Client: The target is a biotin/lipoyl-binding carrier protein from Actinomycetes, possibly just one domain of it: MAEEVRAEIPANVLRIEVEVGQEVKAGQTLVLLESMKMEIPAVPEEPGRVARIAVAAGDVIQEGDLIAVLE

The starting binder is a nanobody, numbered sequentially along its chain: QVQLVESGGGSVQAGGSLRLSCAASGNTSRILVMGWFRQAPGKEREGVAALFTDSSKTYYADSVKGRFTVSLDNAKNTVYLQMNSLKPEDTALYYCAAAENVKSRNRLLIEEYDYWGQGTQVTVSA

In silico complex, binder last:
């Protein structure tokens, strides 16, 4: 089943740490976010392959916004 | 994989309205962003409007803000561009575009899009 990684709080996107097609492990940083002056990694709960990336460095995102899809 | 077919173009007088449609077919479940571009004679293709398919968040070029509205019908995989208060300067070939991934923070750049339609002509006479 595909995993959707979504923002849990409003944040700025600092950088994308992965590429489409990359295999990742649970807990591996996909995207580094900043909220309330703290860096917060966006990570998957399950291992998978990055299918889609829905954000770019410099984006401002809101709770619920899609960050990435793993398959 | 994804085919985009535009329709709804035509000729109108200044001040009039047109509604463009772009039907997406093929492997459309992977599309994250759909957008509209236009190219006037002698000019470069420019972004007009874009929409995230998941959130319906929209983006507009300054030149069309308040006059054009982009919207999505998920059931039909169709994006629309409602164009109101049309001006002769809006005369252009209008293209539909779609992307599976976000590549930069500007949704109105040509480089953001993977799939393109063949375009539909809009002509606005004074």
């Amino acid at each position: 089943m595909a995993e959707e990684v979504r923002a849990e709080i409003p944040a700025n996107v600092l950088r994308i740490e992965v590429e489409v097609g990359q295999e990742v492990k649970a807990g591996q940083t996909l995207v580094l976010l900043e909220s309330m002056k703290m860096e917060i990694p966006a990570v998957p709960e399950e291992p998978g392959r990055v299918a889609r990336i829905a954000v770019a460095a410099g984006d401002v995102i809101q709770e619920g916004d899609l960050i990435a899809v793993l398959e | 994989q994804v085919q985009l077919v535009e329709s709804g173009g035509g000729s109108v007088q200044a001040g009039g309205s047109l509604r463009l449609s772009c039907a997406a077919s093929g492997n459309t479940s992977r599309i994250l962003v759909m957008g509209w571009f236009r190219q006037a004679p002698g000019k470069e293709r420019e972004g007009v409007a874009a929409l995230f398919t998941d959130s319906s968040k929209t983006y507009y070029a300054d030149s069309v803000k308040g006059r054009f509205t982009v919207s999505l019908d998920n059931a039909k995989n169709t994006v629309y561009l409602q164009m109101n208060s049309l001006k002769p300067e809006d005369t252009a070939l209008y293209y539909c575009a779609a992307a599976e991934n976000v590549k930069s923070r500007n949704r109105l750049l040509i480089e953001e899009y993977d799939y393109w339609g063949q375009g539909t002509q809009v002509t606005v006479s004074a």

Where do they meet?

Consultant: All structures and outcomes here are computed, not measured. The site centres on the target's stretch from Ala51 to Val60, part strand and part loop, with Arg6 and Gly64 to Leu66 nearby.

In the binder's CDR1, Ser29 and Arg30 hydrogen-bond through their backbones to target Arg52, despite Arg30's like charge, and Leu32 rests against Arg52 and Ala54. In CDR2, Asp54 forms a salt bridge with target Arg6. In CDR3, Asn101 and the backbone of Val102 hydrogen-bond to the backbone of target Ile53. Val102 also covers the target's Ala54 to Ala56, Arg105 lies against its Gly58, and Arg107 pairs with its Asp59.

Client: What does the binder swap K103Y do?

Consultant: Predicted binding is reduced. Lys103 in CDR3 only grazes target Ala56, and the tyrosine variant has no reliable pose. So faint a contact does not explain the loss.

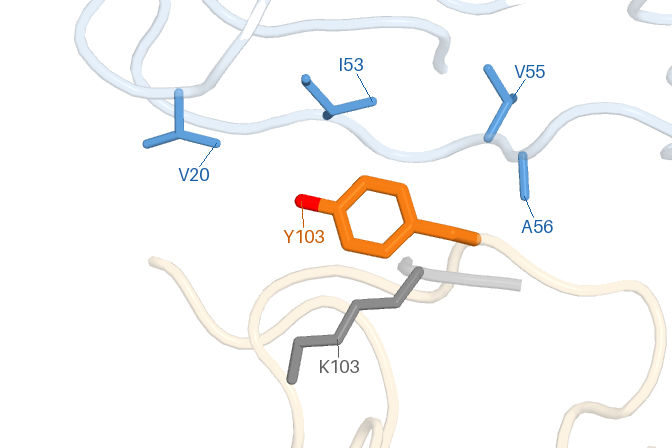
K103Y laid onto the earlier pose near target Val20, Ile53, Val55 and Ala56, with the old side chain gray, the new one orange and the target blue. The close-ups each come from a single predicted structure, whose polar contacts are dashed; the discussion ignores those that don't recur across predictions.

Client: And R105P with I110V?

Consultant: This variant comes out behind in the prediction, with its placement uncertain. Both sit in CDR3, where Arg105 lies against target Gly58 and Ile110 makes no lasting contact. Proline may constrain the loop, but the swaps are not separated.

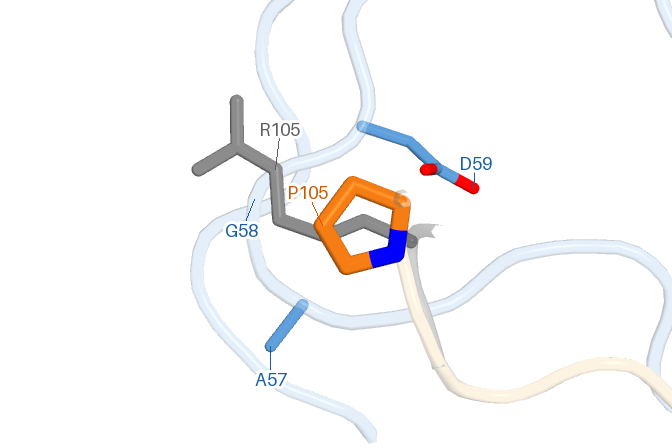
R105P laid onto the earlier pose beside target Ala57, Gly58 and Asp59.

Client: What about N101L with K103T?

Consultant: Predicted affinity decreases, and no dependable pose emerges. Leucine's side chain cannot make Asn101's hydrogen bond to the backbone of target Ile53. That is a plausible cause, though replacing Lys103 may contribute.

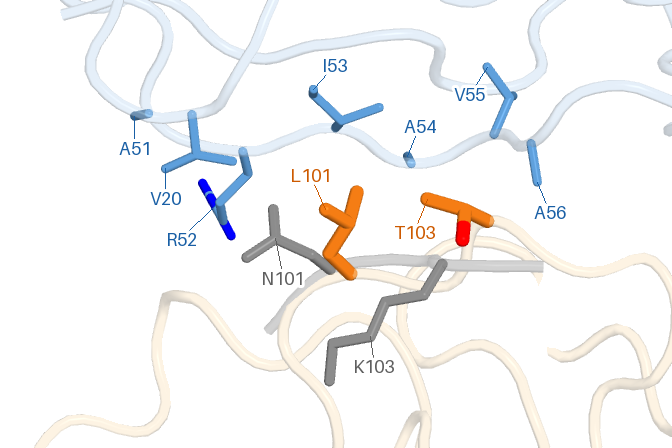
N101L and K103T laid onto the earlier pose near target Ala51 to Ala56.

Client: How about R105S with E112Q?

Consultant: Predicted binding is improved, making this the best design so far. Ser105 lies against target Gly58 as arginine did, so that contact apparently needs no long side chain. CDR3 position 112 has no steady contact before or after. The contacts do not show which swap helps, and both are carried forward.

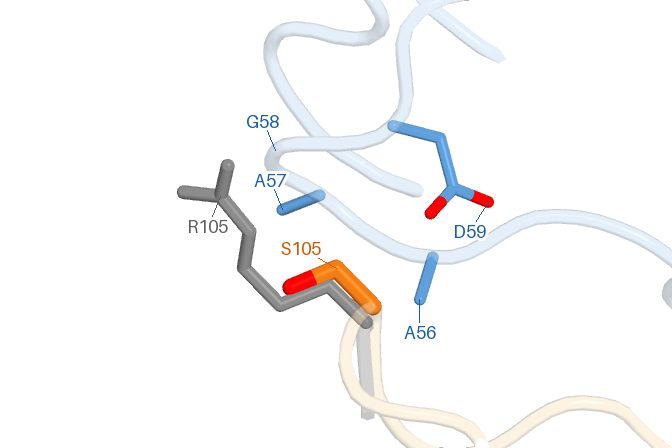
R105S beside target Ala56 to Asp59.

Client: What happens with K57R?

Consultant: It is predicted to be strongly deleterious. In the best design so far, Lys57 in CDR2 forms a salt bridge with target Asp65. Arginine keeps the charge, yet the pose becomes uncertain. Its larger, flat tip may fit this arrangement poorly.

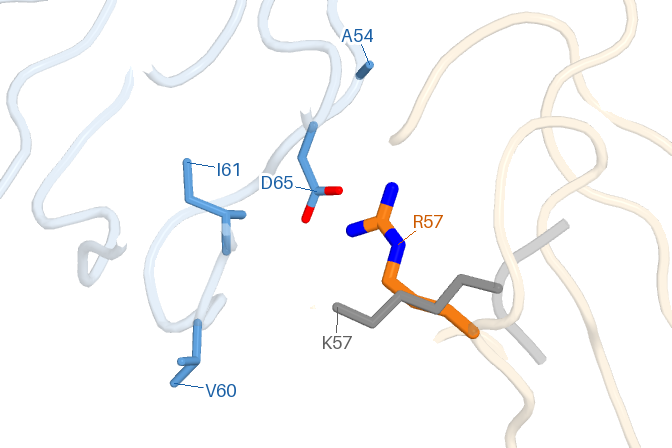
K57R near target Ala54, Val60, Ile61 and Asp65.

Client: And T28I?

Consultant: Predicted binding is essentially unchanged. Neither threonine nor isoleucine at this CDR1 position keeps contact with the target, so the extra hydrophobic surface presumably has no partner. Thr28 stays.

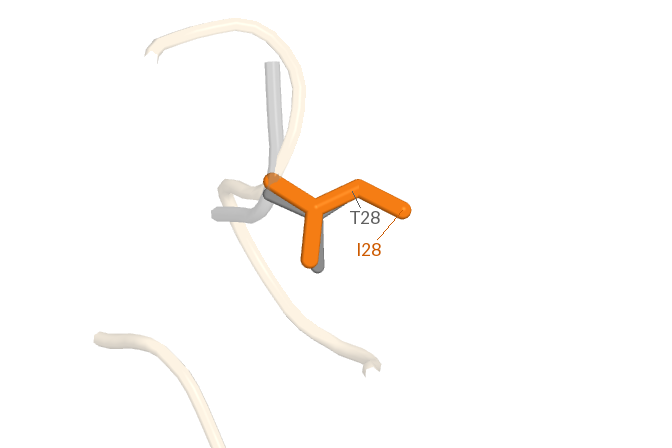
T28I, with no target residue close enough to draw.

Client: What if K57R comes with I110T?

Consultant: The pair falls far behind in the prediction, without a trustworthy pose. Ile110 has no steady target contact to lose, and replacing the lysine that pairs with target Asp65 gives a large drop even alone. Thr110 offers no evident rescue.

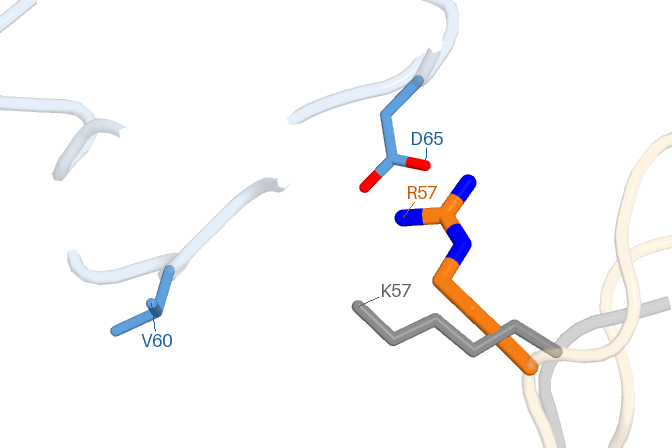
K57R near target Val60 and Asp65.

Client: What does K103D do?

Consultant: Predicted affinity decreases sharply, and the binder's placement is unsure. Lys103 just brushes target Ala56, which explains little. Reversing the charge might disturb CDR3 or be unwelcome near an acidic target.

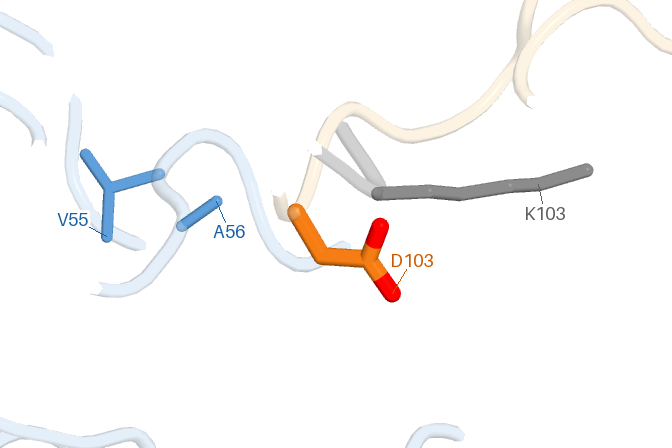
K103D laid onto the earlier pose near target Val55 and Ala56.

Client: And I31V?

Consultant: It is predicted to be neutral. Neither side chain at this CDR1 position holds a target contact. Neighbouring Arg30 loses a hydrogen bond to the backbone of target Ala51 and its packing against Arg52, apparently at little cost. Ile31 stays.

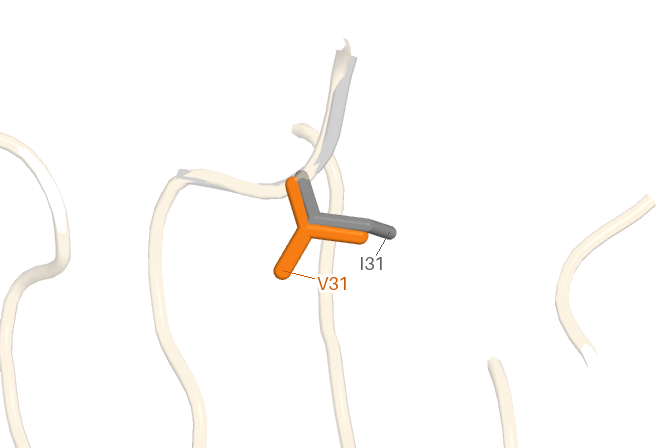
I31V, with no target residue near enough to show.

Client: What about F52N?

Consultant: Predicted affinity increases greatly, and this becomes the best design so far. Phe52 in CDR2 only skims target Ala54, and Asn52 has no steady contact. Nearby, however, binder Asp54 gains a hydrogen bond to the backbone of target Leu66. Removing the bulky ring may let CDR2 settle differently. Asn52 is carried forward.

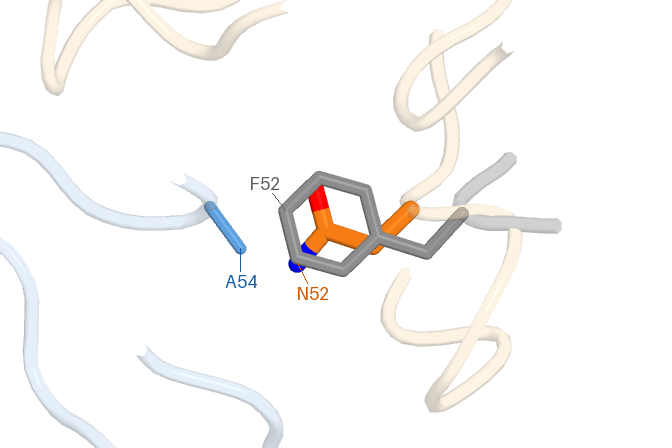
F52N near target Ala54.

Client: How do I31V and K57R fare together on that design?

Consultant: Predicted binding is about the same, so neither is kept. Valine gives up Ile31's faint touch on target Arg52. Lys57 now hydrogen-bonds to the backbone of target Val60, and Arg57 trades that for a salt bridge with Asp65. Given arginine's earlier cost, its effect seems to depend on its surroundings, perhaps on Asn52, although Val31 is also present.

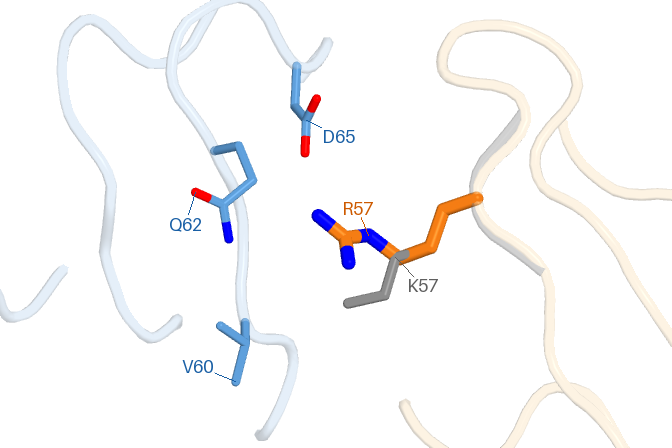
K57R near target Val60, Gln62 and Asp65.

Client: And S29Q with K57M?

Consultant: Predicted binding is greatly reduced. Gln29 keeps the backbone hydrogen bond to target Arg52. Met57 rests on target Asp59 and Ile61 but cannot replace lysine's bond to Val60. Binder Asp54 also loses its bond to Leu66 and sits near the like-charged target Glu4. This suggests a disturbed CDR2, though neither swap is isolated.

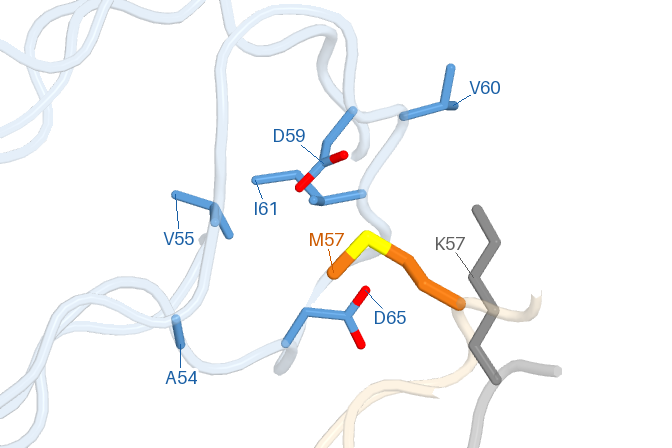
K57M near target Asp59, Val60, Ile61 and Asp65.

Client: What does K103Y do with Asn52 in place?

Consultant: The prediction is about level, and Lys103 stays. Tyrosine grazes target Ala56 just as lysine does, while binder Ser29 loses its backbone bond to Arg52. The same swap is deleterious in the prediction for the starting design, so the present interface may be more tolerant.

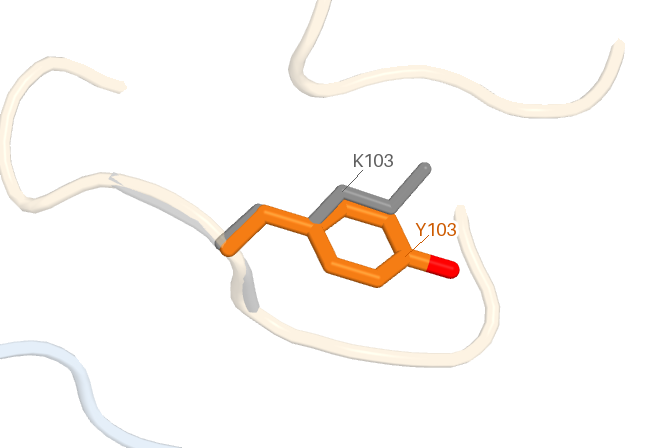
K103Y, with no target residue within drawing range.

Client: What about K57W with V102F?

Consultant: They are predicted to be highly deleterious, leaving no credible pose. Tryptophan is unlikely to reproduce Lys57's bond to target Val60. Phenylalanine may crowd the target's Ala54 to Ala56, where Val102 fits while pairing backbones with Ile53. Either ring could be responsible.

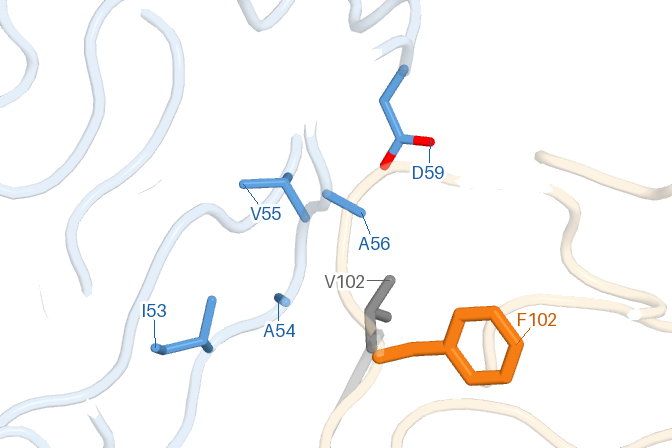
V102F laid onto the earlier pose beside target Ile53 to Ala56 and Asp59.

Client: And I31V alone on this design?

Consultant: Predicted affinity holds steady. Isoleucine and valine both touch target Arg52 only lightly, so the missing methyl group seems to matter little. The swap is not kept.

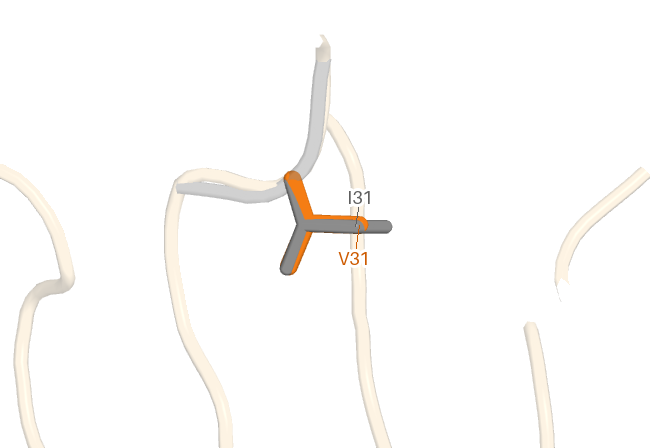
I31V, with no target residue close enough to appear.

Client: How about L32V with S55W?

Consultant: The variant comes out far behind in the prediction, with no settled pose. Valine may be too short to reach target Arg52 and Ala54 as Leu32 does. Tryptophan adds bulk to CDR2, where Ser55 skims target Asp65. Their effects cannot be separated.

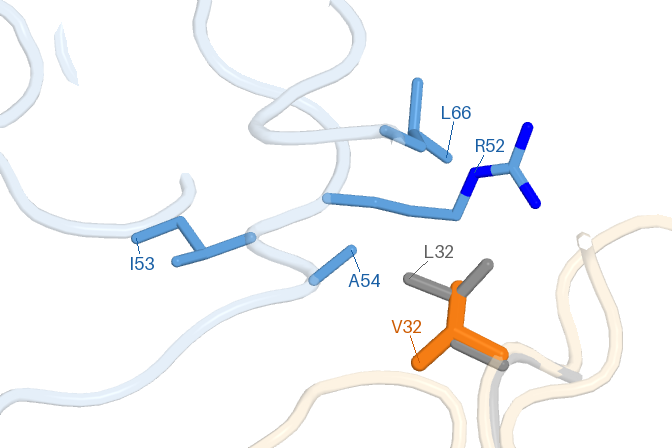
L32V near target Arg52, Ile53, Ala54 and Leu66.

Client: And K57H with V102I?

Consultant: Predicted binding is reduced. Ile102 preserves valine's backbone bond to target Ile53 and its packing on Ala54 to Ala56. His57 loses the bond to Val60 and finds no steady replacement. That points toward the shorter histidine, without clearing isoleucine.

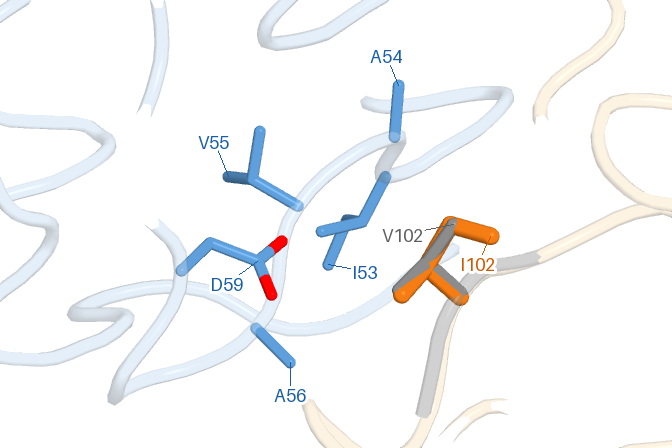
V102I beside target Ile53 to Ala56 and Asp59.

Client: What does D54E do?

Consultant: Predicted affinity decreases. Glutamate keeps the salt bridge with target Arg6 and the packing on Leu66, but loses the hydrogen bond to Leu66's backbone. With the charge unchanged, the extra methylene probably puts the carboxylate out of position for that bond.

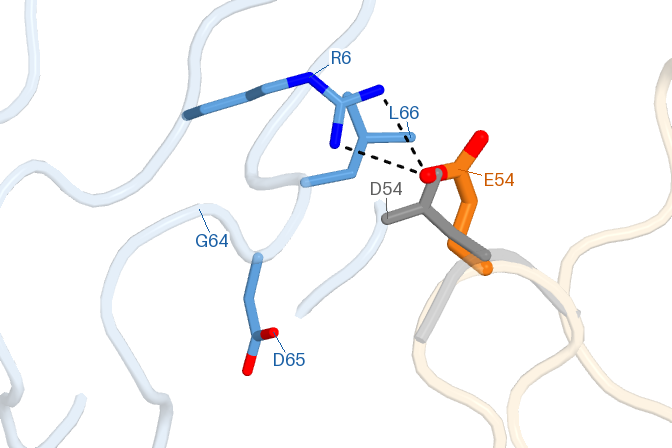
D54E near target Arg6, Gly64, Asp65 and Leu66.

Client: And L32M with S105N?

Consultant: The pair comes out behind in the prediction. Met32 keeps leucine's contacts with target Arg52 and Ala54 and also reaches Leu66, while Asn105 lies against Gly58 as serine does. These contacts do not explain the decline, and the added one brings no net benefit.

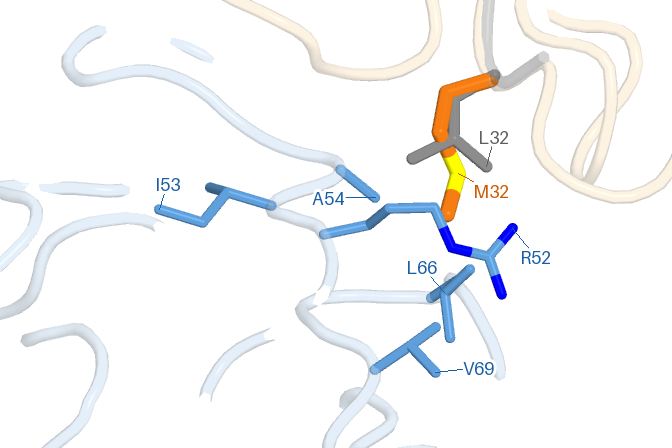
L32M near target Arg52, Ala54, Leu66 and Val69.

Client: Which design is best overall?

Consultant: The one carrying F52N, R105S and E112Q. Its predicted binding is greatly improved over the start, and its interface is modelled with confidence. Its sequence is: QVQLVESGGGSVQAGGSLRLSCAASGNTSRILVMGWFRQAPGKEREGVAALNTDSSKTYYADSVKGRFTVSLDNAKNTVYLQMNSLKPEDTALYYCAAAENVKSSNRLLIEQYDYWGQGTQVTVSA

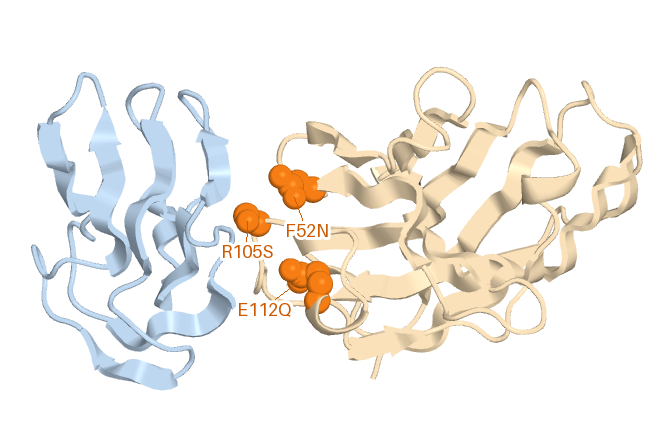
The whole final complex, with the target pale blue, the binder pale orange and side chains that differ from the start as orange spheres.

Client: So what does this target want from a binder?

Consultant: The predictions favor a binder that engages the target's exposed backbone and pairs with the charges around it. In CDR3, that means the polar Asn101 and compact, hydrophobic Val102 against target Ile53 to Ala56, with Arg107 opposite Asp59. A small Ser105 suits Gly58, though its predicted gain is shared with Gln112. In CDR1, positions 29 and 30 meet target Arg52 through their backbones, and Leu32 supplies hydrophobic packing on Arg52 and Ala54.

CDR2 gives the clearest lessons. The predictions favor asparagine over phenylalanine at binder position 52, and aspartate at 54, whose length suits both target Arg6 and the backbone of Leu66. Position 57 appears to need a long, positive side chain, with lysine the safer choice and arginine tolerated in only one setting.

They disfavor glutamate at binder position 54 and aspartate at 103. Large rings at 55, 57 or 102, replacements for Leu32 or Asn101, and proline at 105 also look risky, though that evidence comes only from paired swaps. The conservative or outlying changes at 31 and 28 offer no predicted gain.